Reading a Helical Minibinder Against Interleukin-1, One Round at a Time

Our target is interleukin-1, in a sequence that may cover only one domain of it. All structures and binding outcomes here are computed from models of the binder and target together; none is measured.

Target sequence: MAVPRRQRCHRMGICRCPPSHLISLLLFLFASETACRPSGKRPFKMQAFRIWDINQKTFYLRNNQLVAGYLQGPNTNLEEEIDVVPVEPHTMFLGIHGRKLCLACVNVGNEIRLQLEEVNITDLSRTREEDKRFTFIRSENGPTTSFESAACPGWFLCTELEADQPVSLTNTPKEAIKVTKFYFQQN

Starting binder, 65 residues: PSHERMLRNPILMLSDEAQDRIVRRLREAIERQGGLSREEMRQFRRMFGNVNDPRWQDLWRWLQQ

A model of the two together, with the target as the first chain:
Amino acid sequence: MAVPRRQRCHRMGICRCPPSHLISLLLFLFASETACRPSGKRPFKMQAFRIWDINQKTFYLRNNQLVAGYLQGPNTNLEEEIDVVPVEPHTMFLGIHGRKLCLACVNVGNEIRLQLEEVNITDLSRTREEDKRFTFIRSENGPTTSFESAACPGWFLCTELEADQPVSLTNTPKEAIKVTKFYFQQN
Amino acid sequence: PSHERMLRNPILMLSDEAQDRIVRRLREAIERQGGLSREEMRQFRRMFGNVNDPRWQDLWRWLQQ
Repeated sequence: MAVPRRQRCHRMGICRCPPSHLISLLLFLFASETACRPSGKRPFKMQAFRIWDINQKTFYLRNNQLVAGYLQGPNTNLEEEIDVVPVEPHTMFLGIHGRKLCLACVNVGNEIRLQLEEVNITDLSRTREEDKRFTFIRSENGPTTSFESAACPGWFLCTELEADQPVSLTNTPKEAIKVTKFYFQQN
Repeated sequence: PSHERMLRNPILMLSDEAQDRIVRRLREAIERQGGLSREEMRQFRRMFGNVNDPRWQDLWRWLQQ
């Protein structure tokens, strides 16, 4: 077989333990396609997803606040979908589909809070330090996904066990009363 | 519950033109290095082997030759 067994580090990159040339190349090519562009053109497919937590609660807006609950019958029309815009391989911005609202993680008076900010998700930048509050880090656990705040490490997007409560952040994601695992379905 | 492939592999969220460029450059780099190692083949299969997309399926098929 002609496949070389050893891996070569790129000349400009410092060799790290065990460099998969494939993974390094894919990360580089992704970064090359997602770098800031002079014309403001975006290289992404903007995609909207249905999202629900592991207890089947879905998201809706109430008094300008994102809430998780059980929508039935005609109220299913209130469900909000989430726009996802990738920033890095495992990081992304999250927004409310069809609205100029994005999820942000902020520290106000030593309280970490989730808030919705009025901003066009396509105007956010991975290189602007102030936009770090909009960045979430995705992690997988089998069929589910969790979202950690990049600006507030250790804090995860969560819903309450009780229905019709605000979507929020928790630093105790292993507690049973804080639901931090979600499913997604692409529209 | 449905599985969201794009959230697991964000390259698949890029525009078709961006994905085409990545595939082209990836193929060229693999040819220059003489193929992928066994571990790299396993990594590729995990990321792209079951993607229902002709460009990634064609590349995966090419790698298995």

The starting design is a small helical protein, and helices 1, 2 and 3 supply most of its contacts. Helix 1 runs beside target residues F30, K45, Q47 and P86, with binder M13 making a backbone-to-backbone hydrogen bond to target K45. Binder R8 forms a salt bridge with target E140. On helix 2, binder R21 pairs with target E33, while I22 and L26 meet the greasy target helix around L26 and L29. On helix 3, binder F44, M47 and F48 rest on target L22 and L26. This is our first baseline, and each round changes the best design so far.

1. Round 1 is I to K at position 22, on helix 2. In the baseline, binder I22 lies against target L29 and E33. The substitution is expected to reduce affinity by a large margin, so the baseline stays. The model gives K22 no reliable placement, so its contacts are unknown. A likely reason is that a charged lysine is a poor replacement for a greasy side chain beside target L29.

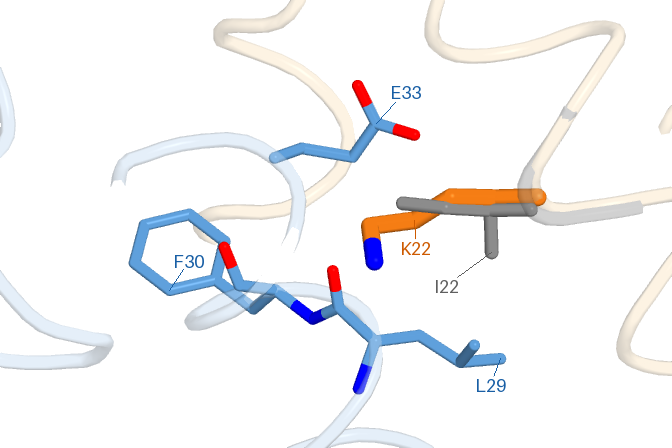
I22K on the binder, laid onto the earlier design's pose, near target L29, F30 and E33; the old side chain is gray, the new one orange and the target blue. The close-ups each come from a single predicted structure, whose polar contacts are dashed; some don't hold up in repeat predictions, and the text doesn't count them.

2. Round 2 is R to K at position 38, on helix 3. Binder R38 has no lasting contact with the target. Predicted binding is essentially unchanged, and the baseline is kept. K38 makes no lasting contact either. That fits a swap of one positive side chain for another away from the interface.

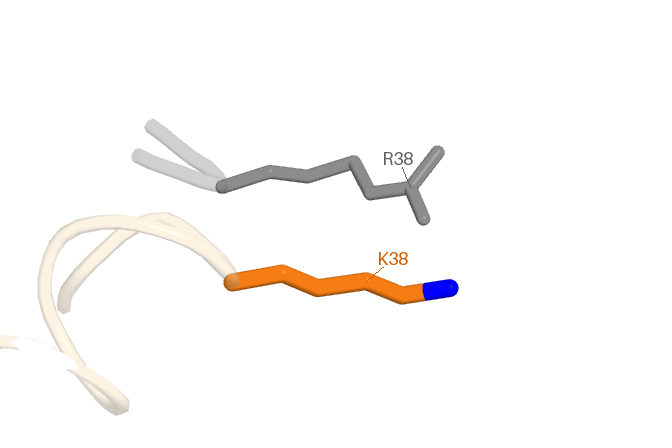
R38K on the binder, with no target residue close enough to be drawn.

3. Round 3 pairs two helix 2 substitutions: R to E at position 25 and L to Q at position 26. Binder R25 lies along target L29, and binder L26 nestles against target L25 and L26. The pair is a poorer predicted binder, so neither change is carried forward. Neither new side chain can be placed with confidence. Polar glutamine probably suits the greasy target surface less well than leucine, but the round cannot divide the loss between the two.

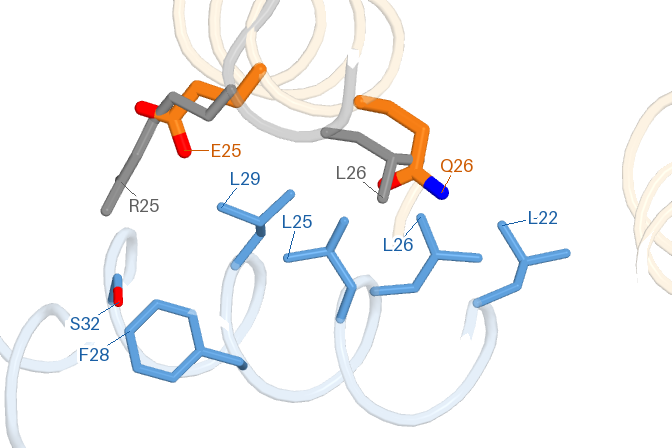
R25E and L26Q on the binder, near target L22, L25, L26, F28, L29 and S32.

4. Round 4 makes two substitutions on helix 1: P to L at position 10 and M to F at position 13. Binder P10 touches target F30 and P89; binder M13 touches Q47 and P86 and holds its backbone bond to K45. The predicted effect is positive, and the double variant becomes the baseline. L10 adds contact with target F44. F13 keeps the backbone bond and now also reaches target F44, F49 and V84. The whole pose shifts, with binder L7 leaving F49 and F184 for target L26 and L27. More greasy contact is a plausible reason, though the two changes are not separated.

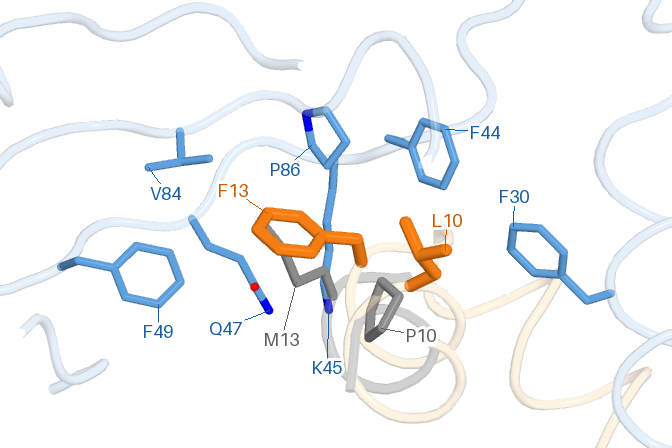
P10L and M13F on the binder, near target F30, F44, K45, Q47, F49, V84 and P86.

5. Round 5 is M to W at position 6, on helix 1. In the new baseline, binder M6 sits against target H90. The outcome is a predicted loss, and M6 stays. W6 still meets H90 and adds target P89, while binder R5 gains a hydrogen bond to the backbone of target G142. The contacts therefore do not explain the loss; tryptophan's bulk may carry a cost they do not show.

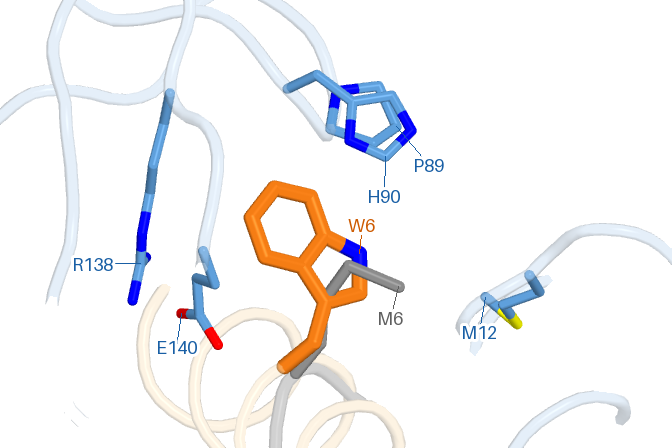
M6W on the binder, near target M12, P89, H90, R138 and E140.

6. Round 6 returns to position 22, this time I to F. Binder I22 again starts against target L29 and E33. The variant is a better predicted binder and becomes the baseline. F22 keeps both contacts and adds target L26 and F30. Nearby, binder R25 trades a hydrogen bond to S32 for a salt bridge with E33. A large, greasy ring plausibly suits this patch, consistent with the result for lysine here.

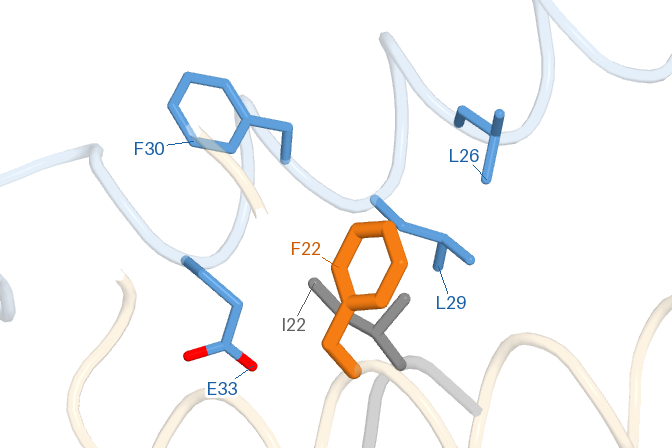
I22F on the binder, near target L26, L29, F30 and E33.

7. Round 7 combines L to Q at position 14, in the loop after helix 1, with A to N at position 29, on helix 2. Binder L14 covers target F30, P43 and F44; binder A29 touches target L25. Together they bring a large predicted loss, and the baseline stands. Q14 keeps only F30, whereas N29 still touches L25. The pose also shifts, and binder R21 no longer lies against E33. Polar glutamine in a greasy spot is a reasonable suspect, but the asparagine cannot be cleared.

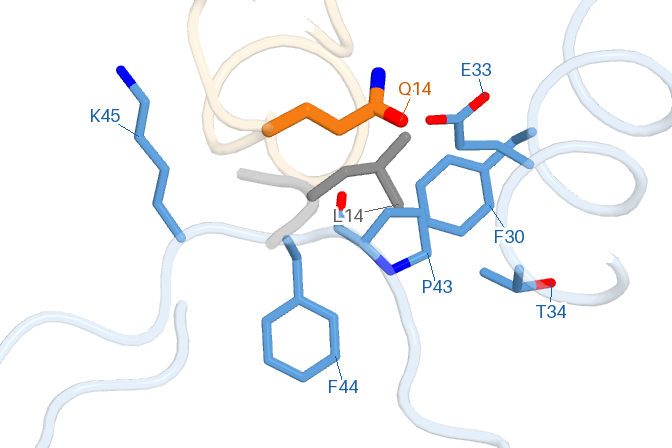
L14Q on the binder, near target F30, E33, T34, P43, F44 and K45.

8. Round 8 is A to S at position 18, on helix 2. Binder A18 makes only marginal contact with target E33 and P43. Predicted binding is about the same, so A18 remains. S18 gains a hydrogen bond to E33, but binder D16 loses its salt bridge with target K45 and binder L7 loses F30. These gains and losses may roughly offset each other.

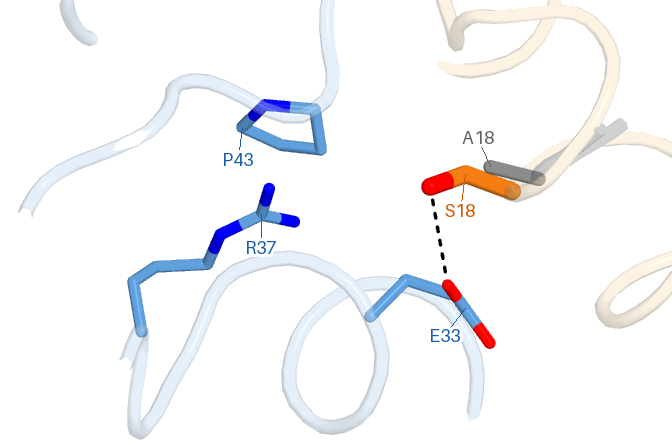
A18S on the binder, near target E33, R37 and P43.

9. Round 9 is L to I at position 12, on helix 1. Binder L12 only grazes target K45 and Q47. This small-looking change is expected to reduce affinity greatly, and L12 is retained. I12 grazes the same two residues plus Q186, while neighboring binder F13 loses target F44. That lost contact may contribute, but the contacts alone do not account for so large a drop.

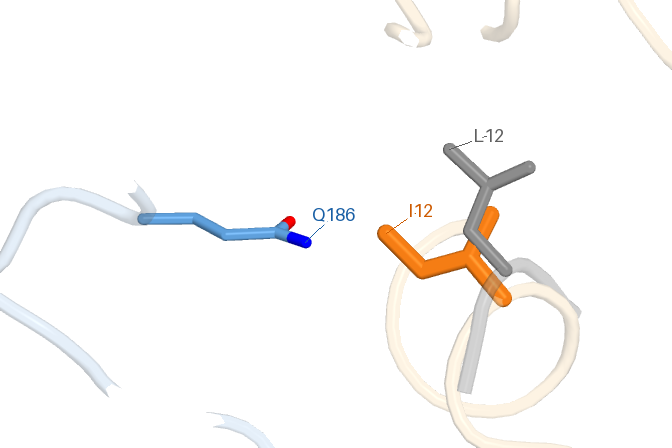
L12I on the binder, near target Q186.

10. Round 10 joins L to A at position 14 with E to K at position 40, on helix 3. Binder L14 covers target F30, P43 and F44. Binder E40 touches target L22 and hydrogen-bonds to its backbone. The predicted effect is strongly negative, and both original residues stay. The model is unsure where either new side chain sits. Alanine offers less greasy surface than leucine, and lysine reverses the charge at 40; either could matter, and the round does not say which.

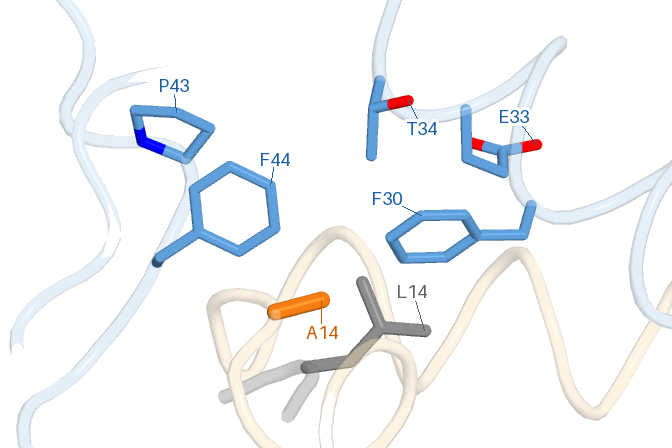
L14A on the binder, near target F30, E33, T34, P43 and F44.

11. Round 11 is L to I at position 7, on helix 1. Binder L7 contacts target I23, L26, L27 and F30. The result is a poorer predicted binder, so L7 is kept. I7 retains I23 and L27 but gives up L26 and F30, and binder E40 loses its bond to the L22 backbone. Isoleucine is just as greasy, so its different shape may simply fit less well.

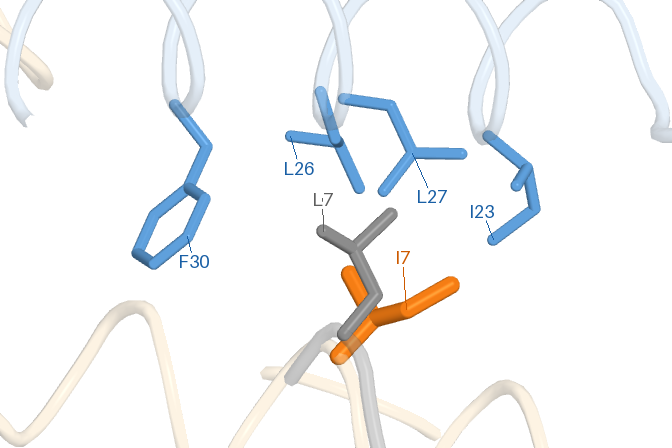
L7I on the binder, near target I23, L26, L27 and F30.

12. Round 12 is L to P at position 14, on its own. Binder L14 is still the residue covering target F30, P43 and F44. Predicted binding falls sharply, and the baseline is unchanged. P14 has no dependable position in the model. Proline is smaller and more rigid than leucine, so it probably cannot replace leucine's greasy cover.

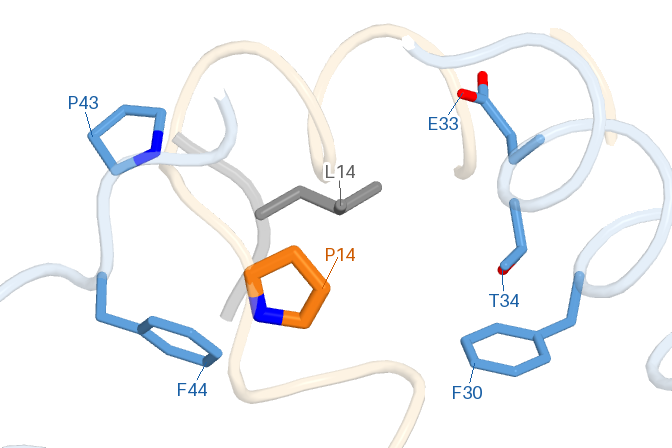
L14P on the binder, near target F30, E33, T34, P43 and F44.

13. Round 13 is F to T at position 13, on helix 1. Binder F13 spans target F44, Q47, F49, V84 and P86, with its backbone bonded to K45. This brings a large predicted loss, and F13 stays. T13 keeps the backbone bond but none of the side-chain packing. The likely reason is the loss of a big aromatic surface, since threonine is small and partly polar.

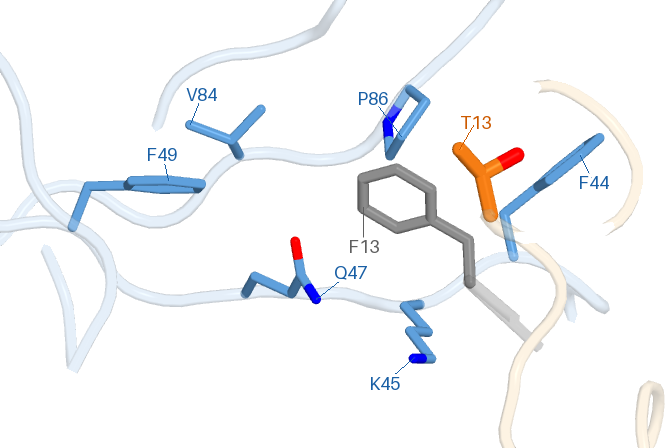
F13T on the binder, near target F44, K45, Q47, F49, V84 and P86.

14. Round 14 is M to W at position 47, on helix 3. Binder M47 rests on target I23 and L26. Predicted binding is unchanged to any meaningful degree, and M47 is kept. W47 touches the same two residues. Binder L10 gains F44 and P86, while D16 loses its salt bridge with K45. Both side chains are large and greasy, which fits the even result.

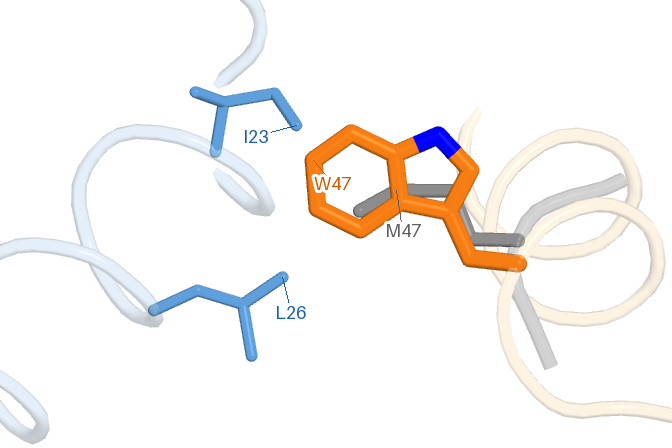
M47W on the binder, near target I23 and L26.

15. Round 15 is F to L at position 44, also on helix 3. Binder F44 sits on target L22. The variant is expected to bind about as well as the baseline, which is not replaced. L44 preserves the L22 contact, although contacts by binder L7, I11 and D16 drop out elsewhere. Leucine seems greasy enough to serve here without an aromatic ring.

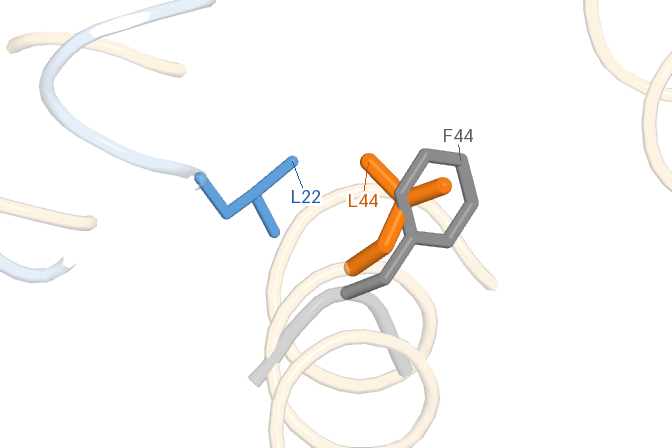
F44L on the binder, near target L22.

16. Round 16 is N to E at position 9, on helix 1. Binder N9 has no steady partner on the target. The substitution is expected to enhance affinity, and E9 joins the baseline. E9 forms a salt bridge with target R138, and the backbone of binder L12 gains a hydrogen bond to Q47. Binder L7 loses F30. Pairing opposite charges is the plausible benefit.

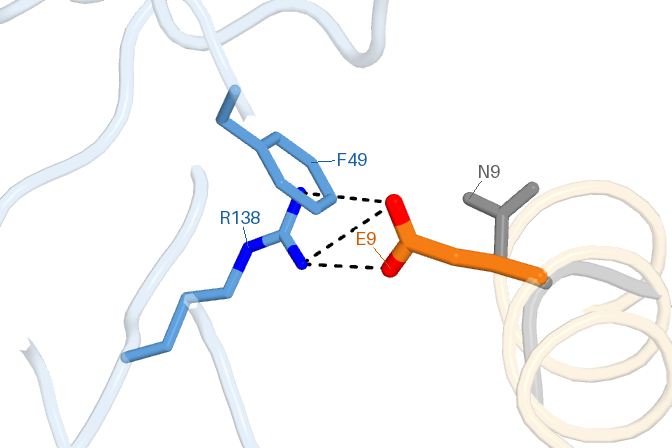
N9E on the binder, near target F49 and R138.

17. Round 17 puts H to P at position 3 together with M to W at position 6, both on helix 1. Binder H3 has no steady target contact, and M6 rests on target H90. Predicted binding is much the same, so neither is adopted. P3 remains without a contact and W6 stays on H90. Binder P1 also reaches H90, while L7 swaps I23 for F30. Tryptophan alone gave a predicted loss on an earlier baseline; whether P3 or the changed background softens it is unresolved.

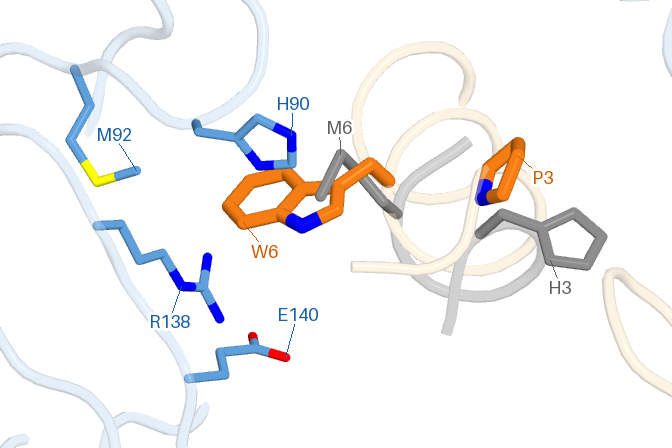
H3P and M6W on the binder, near target H90, M92, R138 and E140.

The best design is therefore the baseline from round 16, carrying L10, F13, F22 and E9. Its predicted gain over the starting design is large, and its modeled interface is confident.

Final binder: PSHERMLRELILFLSDEAQDRFVRRLREAIERQGGLSREEMRQFRRMFGNVNDPRWQDLWRWLQQ

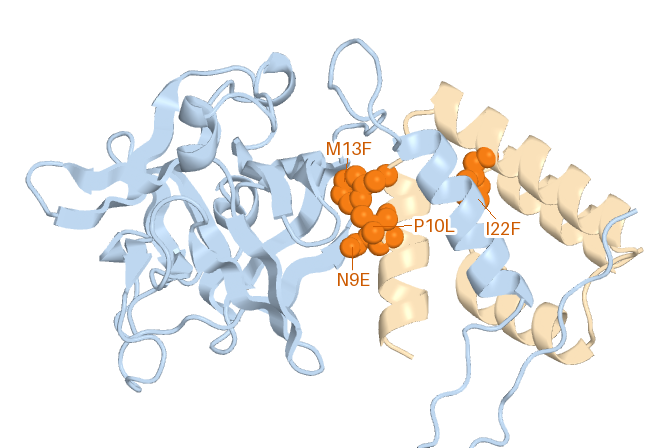
The whole final complex, with the target pale blue, the binder pale orange and the side chains that differ from the start shown as orange spheres.

What does this target want from a binder? The predictions favor a greasy core with charges placed at its edges. Position 13 wants a large aromatic side chain over target F44, Q47, F49, V84 and P86; threonine is a poor substitute. Position 22 favors phenylalanine against L26, L29 and F30, and lysine should be avoided. Position 14 favors leucine: proline alone is predicted to be much worse, while glutamine and alanine also fare badly, but only in company. Leucine is preferred to isoleucine at positions 7 and 12, though the reason at 12 is unclear. Leucine at 10 belongs to a favorable pair, so its own share is unknown.

For charge, the predictions favor glutamate at position 9, facing target R138. The final model also pairs binder R21 and R25 with target E33, and D16 with K45, but no round tests those pairs cleanly. Positions 18, 38, 44 and 47 tolerate the single changes tried. Tryptophan at 6 offers no predicted advantage in either test. The pairs at 25 with 26, and at 14 with 29 or 40, still need their members tested separately.